The target is a pyridoxamine 5'-phosphate oxidase N-terminal domain-containing protein from Amycolatopsis.

Target sequence: MSGIELSQDVTDRLGKEAVAWLVTVNAKGQPQASPVWYLWHGGALWVQSQPDVGKTRNIGTNPKVAFHLDGDGRGGGIVSIDATAELGGTPSEGYREAYAAKYEHLITGALKTTVEGFFDDYSVPIAITPARVRAW

Starting nanobody, numbered sequentially along the chain: EVQLVESGGGLVQAGGSLGLSCSASGLDIKYNIMGWYRQAPGKQREFVARILNKKSIKYADTVKGRFTISRDNAKNTVYLQMNSLKPEDTAVYYCSSVRIPGTVYWGQGTLVTVSS

Predicted complex (target, then binder):
Amino acid sequence: MSGIELSQDVTDRLGKEAVAWLVTVNAKGQPQASPVWYLWHGGALWVQSQPDVGKTRNIGTNPKVAFHLDGDGRGGGIVSIDATAELGGTPSEGYREAYAAKYEHLITGALKTTVEGFFDDYSVPIAITPARVRAW
Amino acid sequence: EVQLVESGGGLVQAGGSLGLSCSASGLDIKYNIMGWYRQAPGKQREFVARILNKKSIKYADTVKGRFTISRDNAKNTVYLQMNSLKPEDTAVYYCSSVRIPGTVYWGQGTLVTVSS
Repeated sequence: MSGIELSQDVTDRLGKEAVAWLVTVNAKGQPQASPVWYLWHGGALWVQSQPDVGKTRNIGTNPKVAFHLDGDGRGGGIVSIDATAELGGTPSEGYREAYAAKYEHLITGALKTTVEGFFDDYSVPIAITPARVRAW
Repeated sequence: EVQLVESGGGLVQAGGSLGLSCSASGLDIKYNIMGWYRQAPGKQREFVARILNKKSIKYADTVKGRFTISRDNAKNTVYLQMNSLKPEDTAVYYCSSVRIPGTVYWGQGTLVTVSS
């Protein structure tokens, strides 16, 4: 998969910030934004999803997506990523360990499940390959 | 507006059974992890059970084998069947709902009192 390189400032934020917004487009051409957990790993952004939800159906018919961090609440601190998405990709080595390092406290604390249980439930990986980044 | 409303609490003798329900409005529970927690007087709220689907259910060790969580997505309702009740099960029982990412929603609770 050919993607672009991200700056250190952007990758630092992707490692630290827990929630981002994924925009997918439905069959009628309507953009739909949803909050996601994600991991920057092996040159792609990875989202773990339940099967057969809106975002997986949208990606199945239209791979063009946008990925956006929260920003500072005042219109600054912006990271906006134009990307393509694929369902069911295979992450590179160390993926589950890195995902757990970022989210295990929420998986066990908020969802009351194990890391293994989480991946069983949220079993559809979505690989998101950046094509263009706008940041300010 | 999201609301979770528990019902079915009451007084029951030790060894007895009681069924709780939690009706949700303002969200479709199908996509959420639904749970039950309880808080006895003077204690912290503790986990009882949670369910995402039939393959993804977890219980606290203290209730395993005695309590059963289930859900009816068509009725937007989650249930807790409590059997072989003990006085230490006395608590206010709270329904919860969470999806990732997102906030945890709580009900107002229903009191269960188990007499010896």

Every structure described here, and every gain or loss in binding, is a computational estimate rather than a measurement.

## Round 1: Two CDR3 positions

With I100->Y/P101->M, the modelled interaction gets much weaker. In the parent, the best design so far, I100 lies against target W37, L111, F118 and Y122, while P101 rests on target V19, P35, V36 and W37. The variant cannot be placed reliably. A hydroxyl in this largely nonpolar patch may be costly, as may the loss of proline's rigidity.

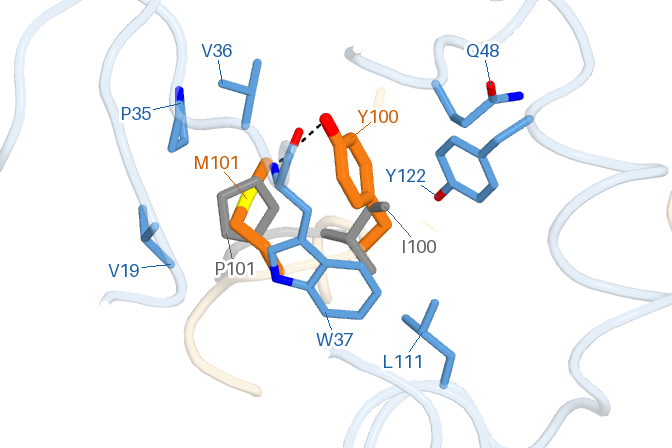
I100->Y/P101->M near target P35, W37 and Y122, with old side chains in gray, new ones in orange and target residues in blue. Each close-up shows one of several predicted models, with close polar atoms joined by dashes; the text counts only contacts that most of the models share.

## Round 2: CDR2 charge and CDR3 shape

R50->E/I100->L greatly weakens the modelled interaction. The parent's R50, in CDR2, forms a salt bridge with target D121 and a hydrogen bond to target T113. No dependable binding mode emerges for the variant. Glutamate would plausibly repel D121, and leucine, though as large as isoleucine, branches differently.

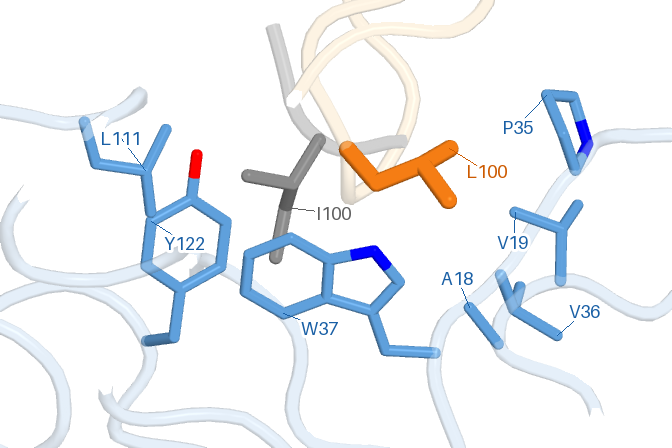
I100->L beside target W37, L111 and Y122.

## Round 3: Leucines in CDR1 and CDR2

The modelled interaction is far weaker after I33->L/R50->L. In the parent, I33 of CDR1 leans on target L111. Leucine preserves the hydrophobic character there, but at binder position 50 it can supply neither a salt bridge nor a hydrogen bond. That loss may explain why the variant's placement is uncertain, although the mutations are not tested separately.

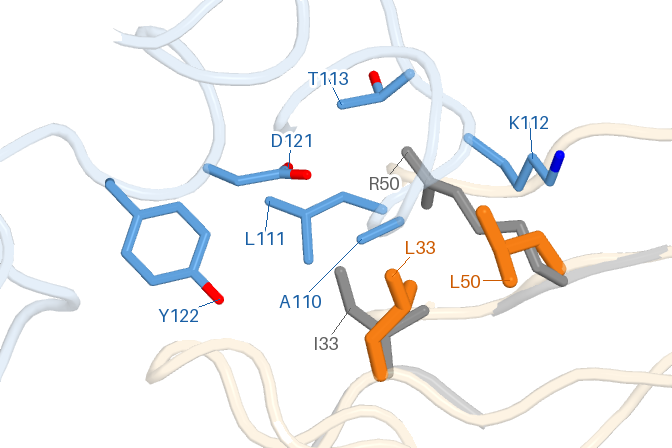
I33->L/R50->L, overlaid on the parent's pose, near target L111, T113 and D121.

## Round 4: Moving a hydroxyl

Y31->F/L52->S makes the modelled interaction weaker. In CDR1, F31 keeps the tyrosine's backbone hydrogen bond to target Q50 but gives up its contact with target V53. In CDR2, L52 sits against target Q50 and D121, whereas the smaller serine finds no lasting partner. Binder S56 also loses its hydrogen bond to D121, suggesting that this edge of the interface loosens.

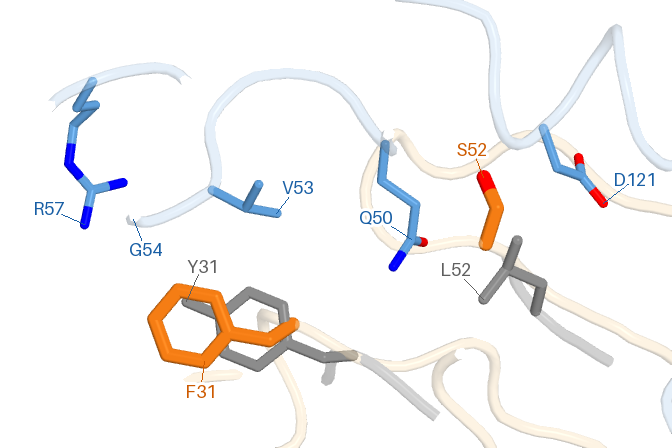
Y31->F/L52->S with target Q50, V53 and D121.

## Round 5: An acid and an aromatic ring

I33->D/R50->F leaves the modelled interaction much weaker, with no trustworthy arrangement of the complex. Aspartate puts a charge where the parent's I33 meets the hydrophobic target L111, and phenylalanine cannot reproduce arginine's pairing with target D121. Either mismatch could be enough.

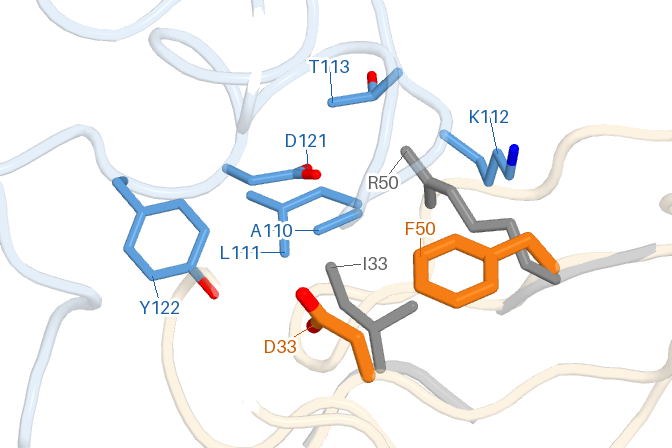
I33->D/R50->F, superimposed on the parent's pose, near target L111, K112 and D121.

## Round 6: Positions 58 and 100

With K58->V/I100->F, the modelled interaction gets stronger. F100 meets the same target residues as the isoleucine: W37, L111, F118 and Y122. Its broad, nonpolar ring may fill this aromatic patch more completely. In CDR2, V58 just grazes target K112, and replacing the lysine, which has no stable contact, may ease repulsion there. The gain belongs to the pair.

It comes despite binder Y31 and L52 both losing touch with target Q50. Binder R50 also trades its hydrogen bond to target T113 for one to the backbone of target L111. Both mutations are carried forward in the new parent.

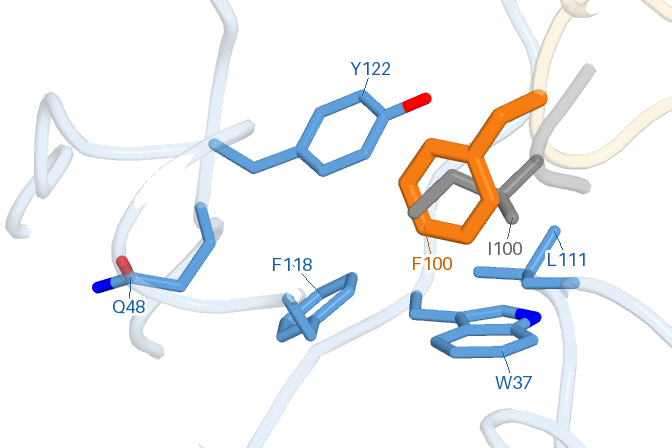
I100->F among target W37, L111, F118 and Y122.

## Round 7: An amide and a leucine

The modelled interaction weakens sharply with R50->Q/F100->L, and the binder's position becomes uncertain. Glutamine could in principle donate a hydrogen bond to the target L111 backbone, as R50 does, but it is shorter and has no charge to offer target D121. Leucine meanwhile removes the ring from the aromatic patch.

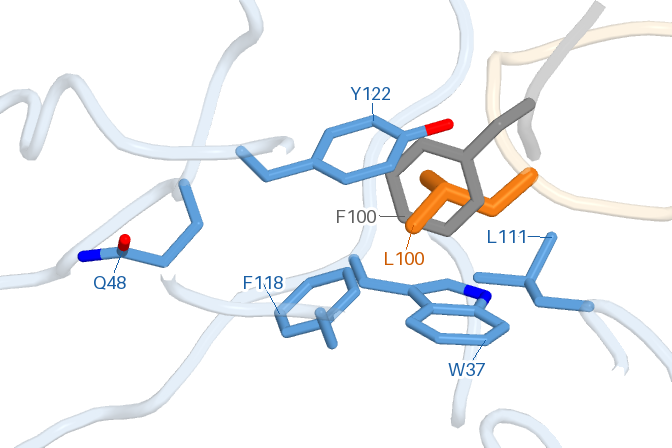
F100->L facing target W37, F118 and Y122.

## Round 8: Positions 52 and 100

L52->N/F100->P gives a weaker modelled interaction. N52 only brushes target D121, and of phenylalanine's partners, P100 keeps just target Y122. The binder shifts: its I33 reaches target D121 and Y122, and its N53 hydrogen-bonds to the backbone of target P51. These gains apparently fail to offset the reduced CDR3 packing, the lost hydrogen bonds from binder R50 and S56, and the separation of framework F47 from target K112.

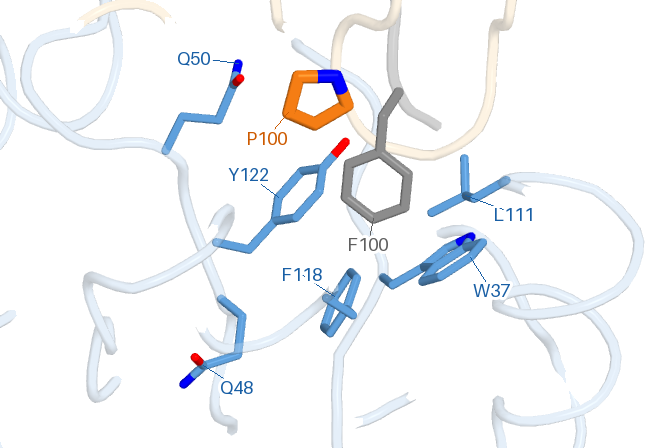
F100->P near target W37, L111 and Y122.

## Round 9: Smaller side chains

After L52->S/F100->V, the modelled interaction is far weaker. The parent's L52 rests against target D121, and its F100 spans the patch from target W37 to Y122. Both replacements are smaller and would probably leave gaps, but the predicted complex is too uncertain to show which contacts survive.

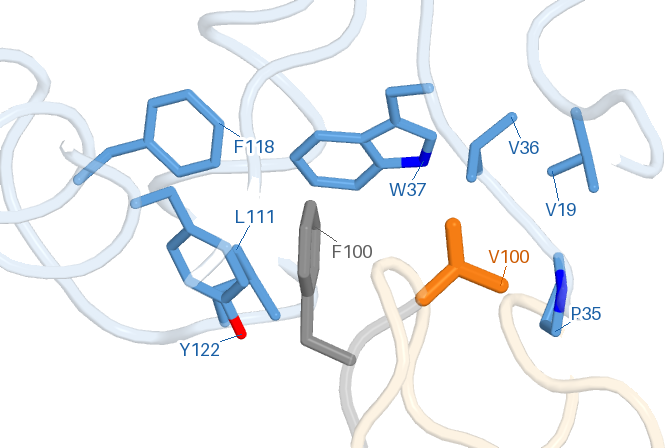
F100->V with target W37, L111, F118 and Y122.

## Round 10: Positions 31 and 101

Y31->K/P101->I weakens the modelled interaction considerably. K31 keeps the contact with target V53, adds a hydrogen bond from its own backbone to target Q50, and forms another to the backbone of target P51. I101 retains proline's partners, target P35, V36 and W37, and also reaches V19. These contacts do not explain the decline. One possibility is that proline matters for holding CDR3 in shape.

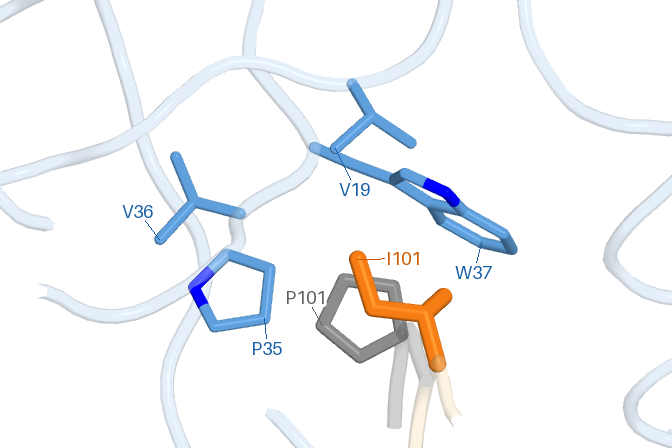
P101->I against target V19, P35, V36 and W37.

## Round 11: Aliphatic side chains in CDR3

V98->I/G102->L makes the modelled interaction stronger. Neither original residue has a persistent contact in the parent. I98 now lightly touches target A110 and L111, while L102 settles against target W37 and L106. The leucine appears to extend the hydrophobic interface where glycine offers no side chain, although its contribution is not isolated. Both mutations join the parent.

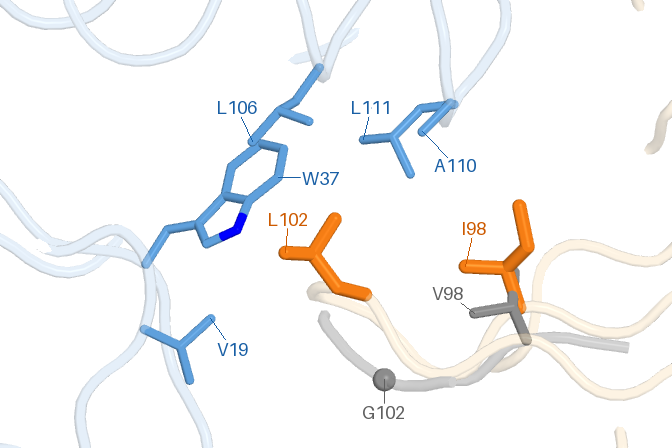
V98->I/G102->L near target W37, L106, A110 and L111.

## Round 12: Positions 33 and 100

The modelled interaction gets much weaker with I33->L/F100->P. L33 meets target L111 just as isoleucine does, but P100 holds only target Y122 and leaves W37, L111 and F118. Binder L52 picks up target Q50, apparently to little benefit. The contacts point to the missing ring as the likelier cause.

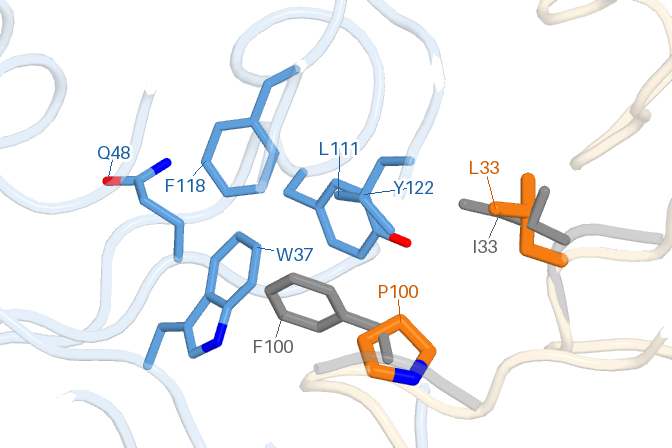
F100->P beside target W37, F118 and Y122.

## Round 13: Positions 52 and 99

L52->T/R99->K produces a far weaker modelled interaction. Neither arginine nor lysine engages the target steadily from CDR3 position 99, and T52 makes only glancing contact with target D121. Binder R50 loses its salt bridge and its hydrogen bond to the target L111 backbone, turning instead to target K112 and its backbone. Framework Y37 leaves K112, and binder K54 moves against D121. Leucine at 52 may therefore help maintain the geometry around the salt bridge.

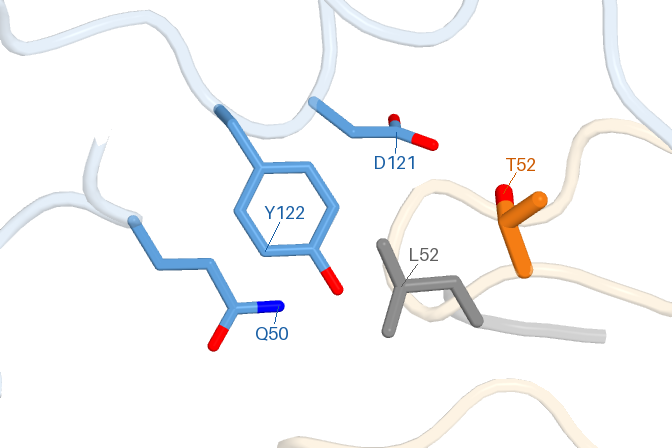
L52->T near target Q50, D121 and Y122.

## Round 14: The CDR2 loop

With N53->S/K55->G, the modelled interaction weakens greatly. Neither parent residue has a stable target contact, and G55 gains none. S53 hydrogen-bonds to target Q50 and D121, using its backbone as well for D121. Binder L52 and V58 reach target T113, and binder K54 meets D121.

However, D121 loses its salt bridge with binder R50 and its hydrogen bond with binder S56, and framework Y37 leaves target K112. The new bonds seem a poor exchange, perhaps because the flexible glycine lets the loop rearrange.

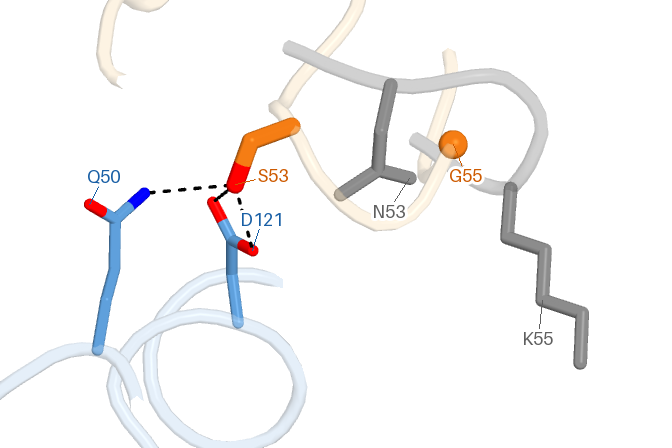
N53->S/K55->G near target Q50 and D121.

## Round 15: Positions 53 and 100

N53->S/F100->P makes the modelled interaction weaker. This time S53, like the asparagine it replaces, has no lasting contact. P100 merely skims target P35, Q50 and Y122, and binder P101 loses target V36. Binder I98 presses more closely on target L111 and binder L102 reaches target A110, but this seems too little to replace the ring's packing.

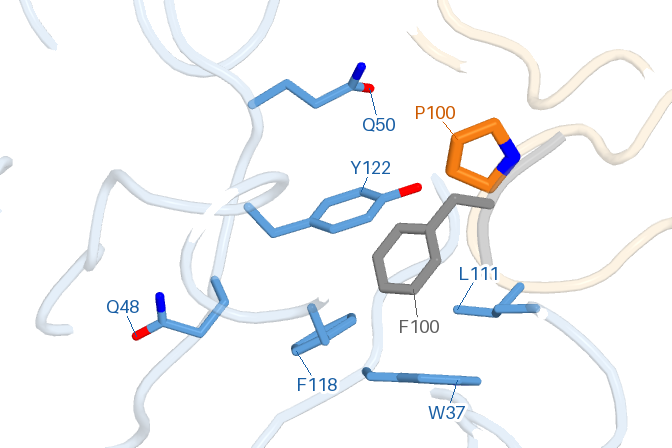
F100->P with target W37, Q50, F118 and Y122.

## The resulting design

The best design overall is the parent established in round 11, carrying K58->V/V98->I/I100->F/G102->L. Its modelled interaction is much stronger than that of the starting nanobody, and its interface is predicted with moderate confidence.

Final sequence: EVQLVESGGGLVQAGGSLGLSCSASGLDIKYNIMGWYRQAPGKQREFVARILNKKSIVYADTVKGRFTISRDNAKNTVYLQMNSLKPEDTAVYYCSSIRFPLTVYWGQGTLVTVSS

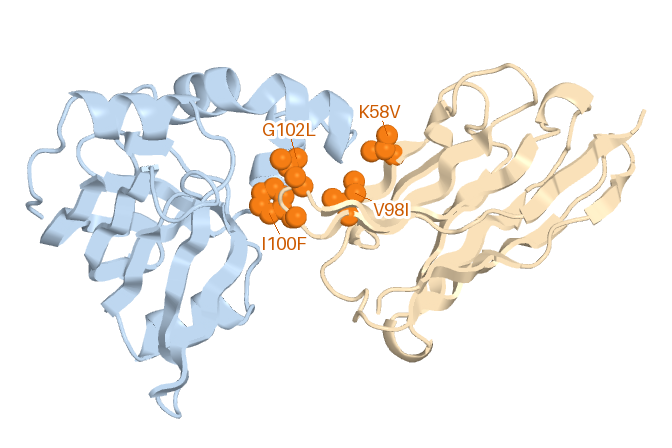
The final complex, with the target in pale blue, the binder in pale orange and the side chains that differ from the start as orange spheres.

## What the predictions favor

The predictions favor a hydrophobic CDR3 gathered around target W37. Phenylalanine at binder position 100 also covers target L111, F118 and Y122. Proline at 101 lies along target V19, P35, V36 and W37, and leucine at 102 extends the surface to target L106. Binder V58 and I98 accompany the gains but make no firm contact in the final model.

Target D121 is best served by arginine at binder position 50, with L52 lying against the aspartate and S56 hydrogen-bonding to it. Around these, binder I33 meets target L111, framework Y37 and F47 flank target K112, and binder Y31 touches target V53 and hydrogen-bonds to the backbone of target D52.

The predictions disfavor designs that replace binder R50 or P101, put a small polar residue at 52, or put leucine, valine, proline or tyrosine at 100. Because every round pairs two mutations, these preferences are inferences from combinations. They also suggest avoiding new hydrogen bonds that come at the expense of the D121 salt bridge or the packing around target W37.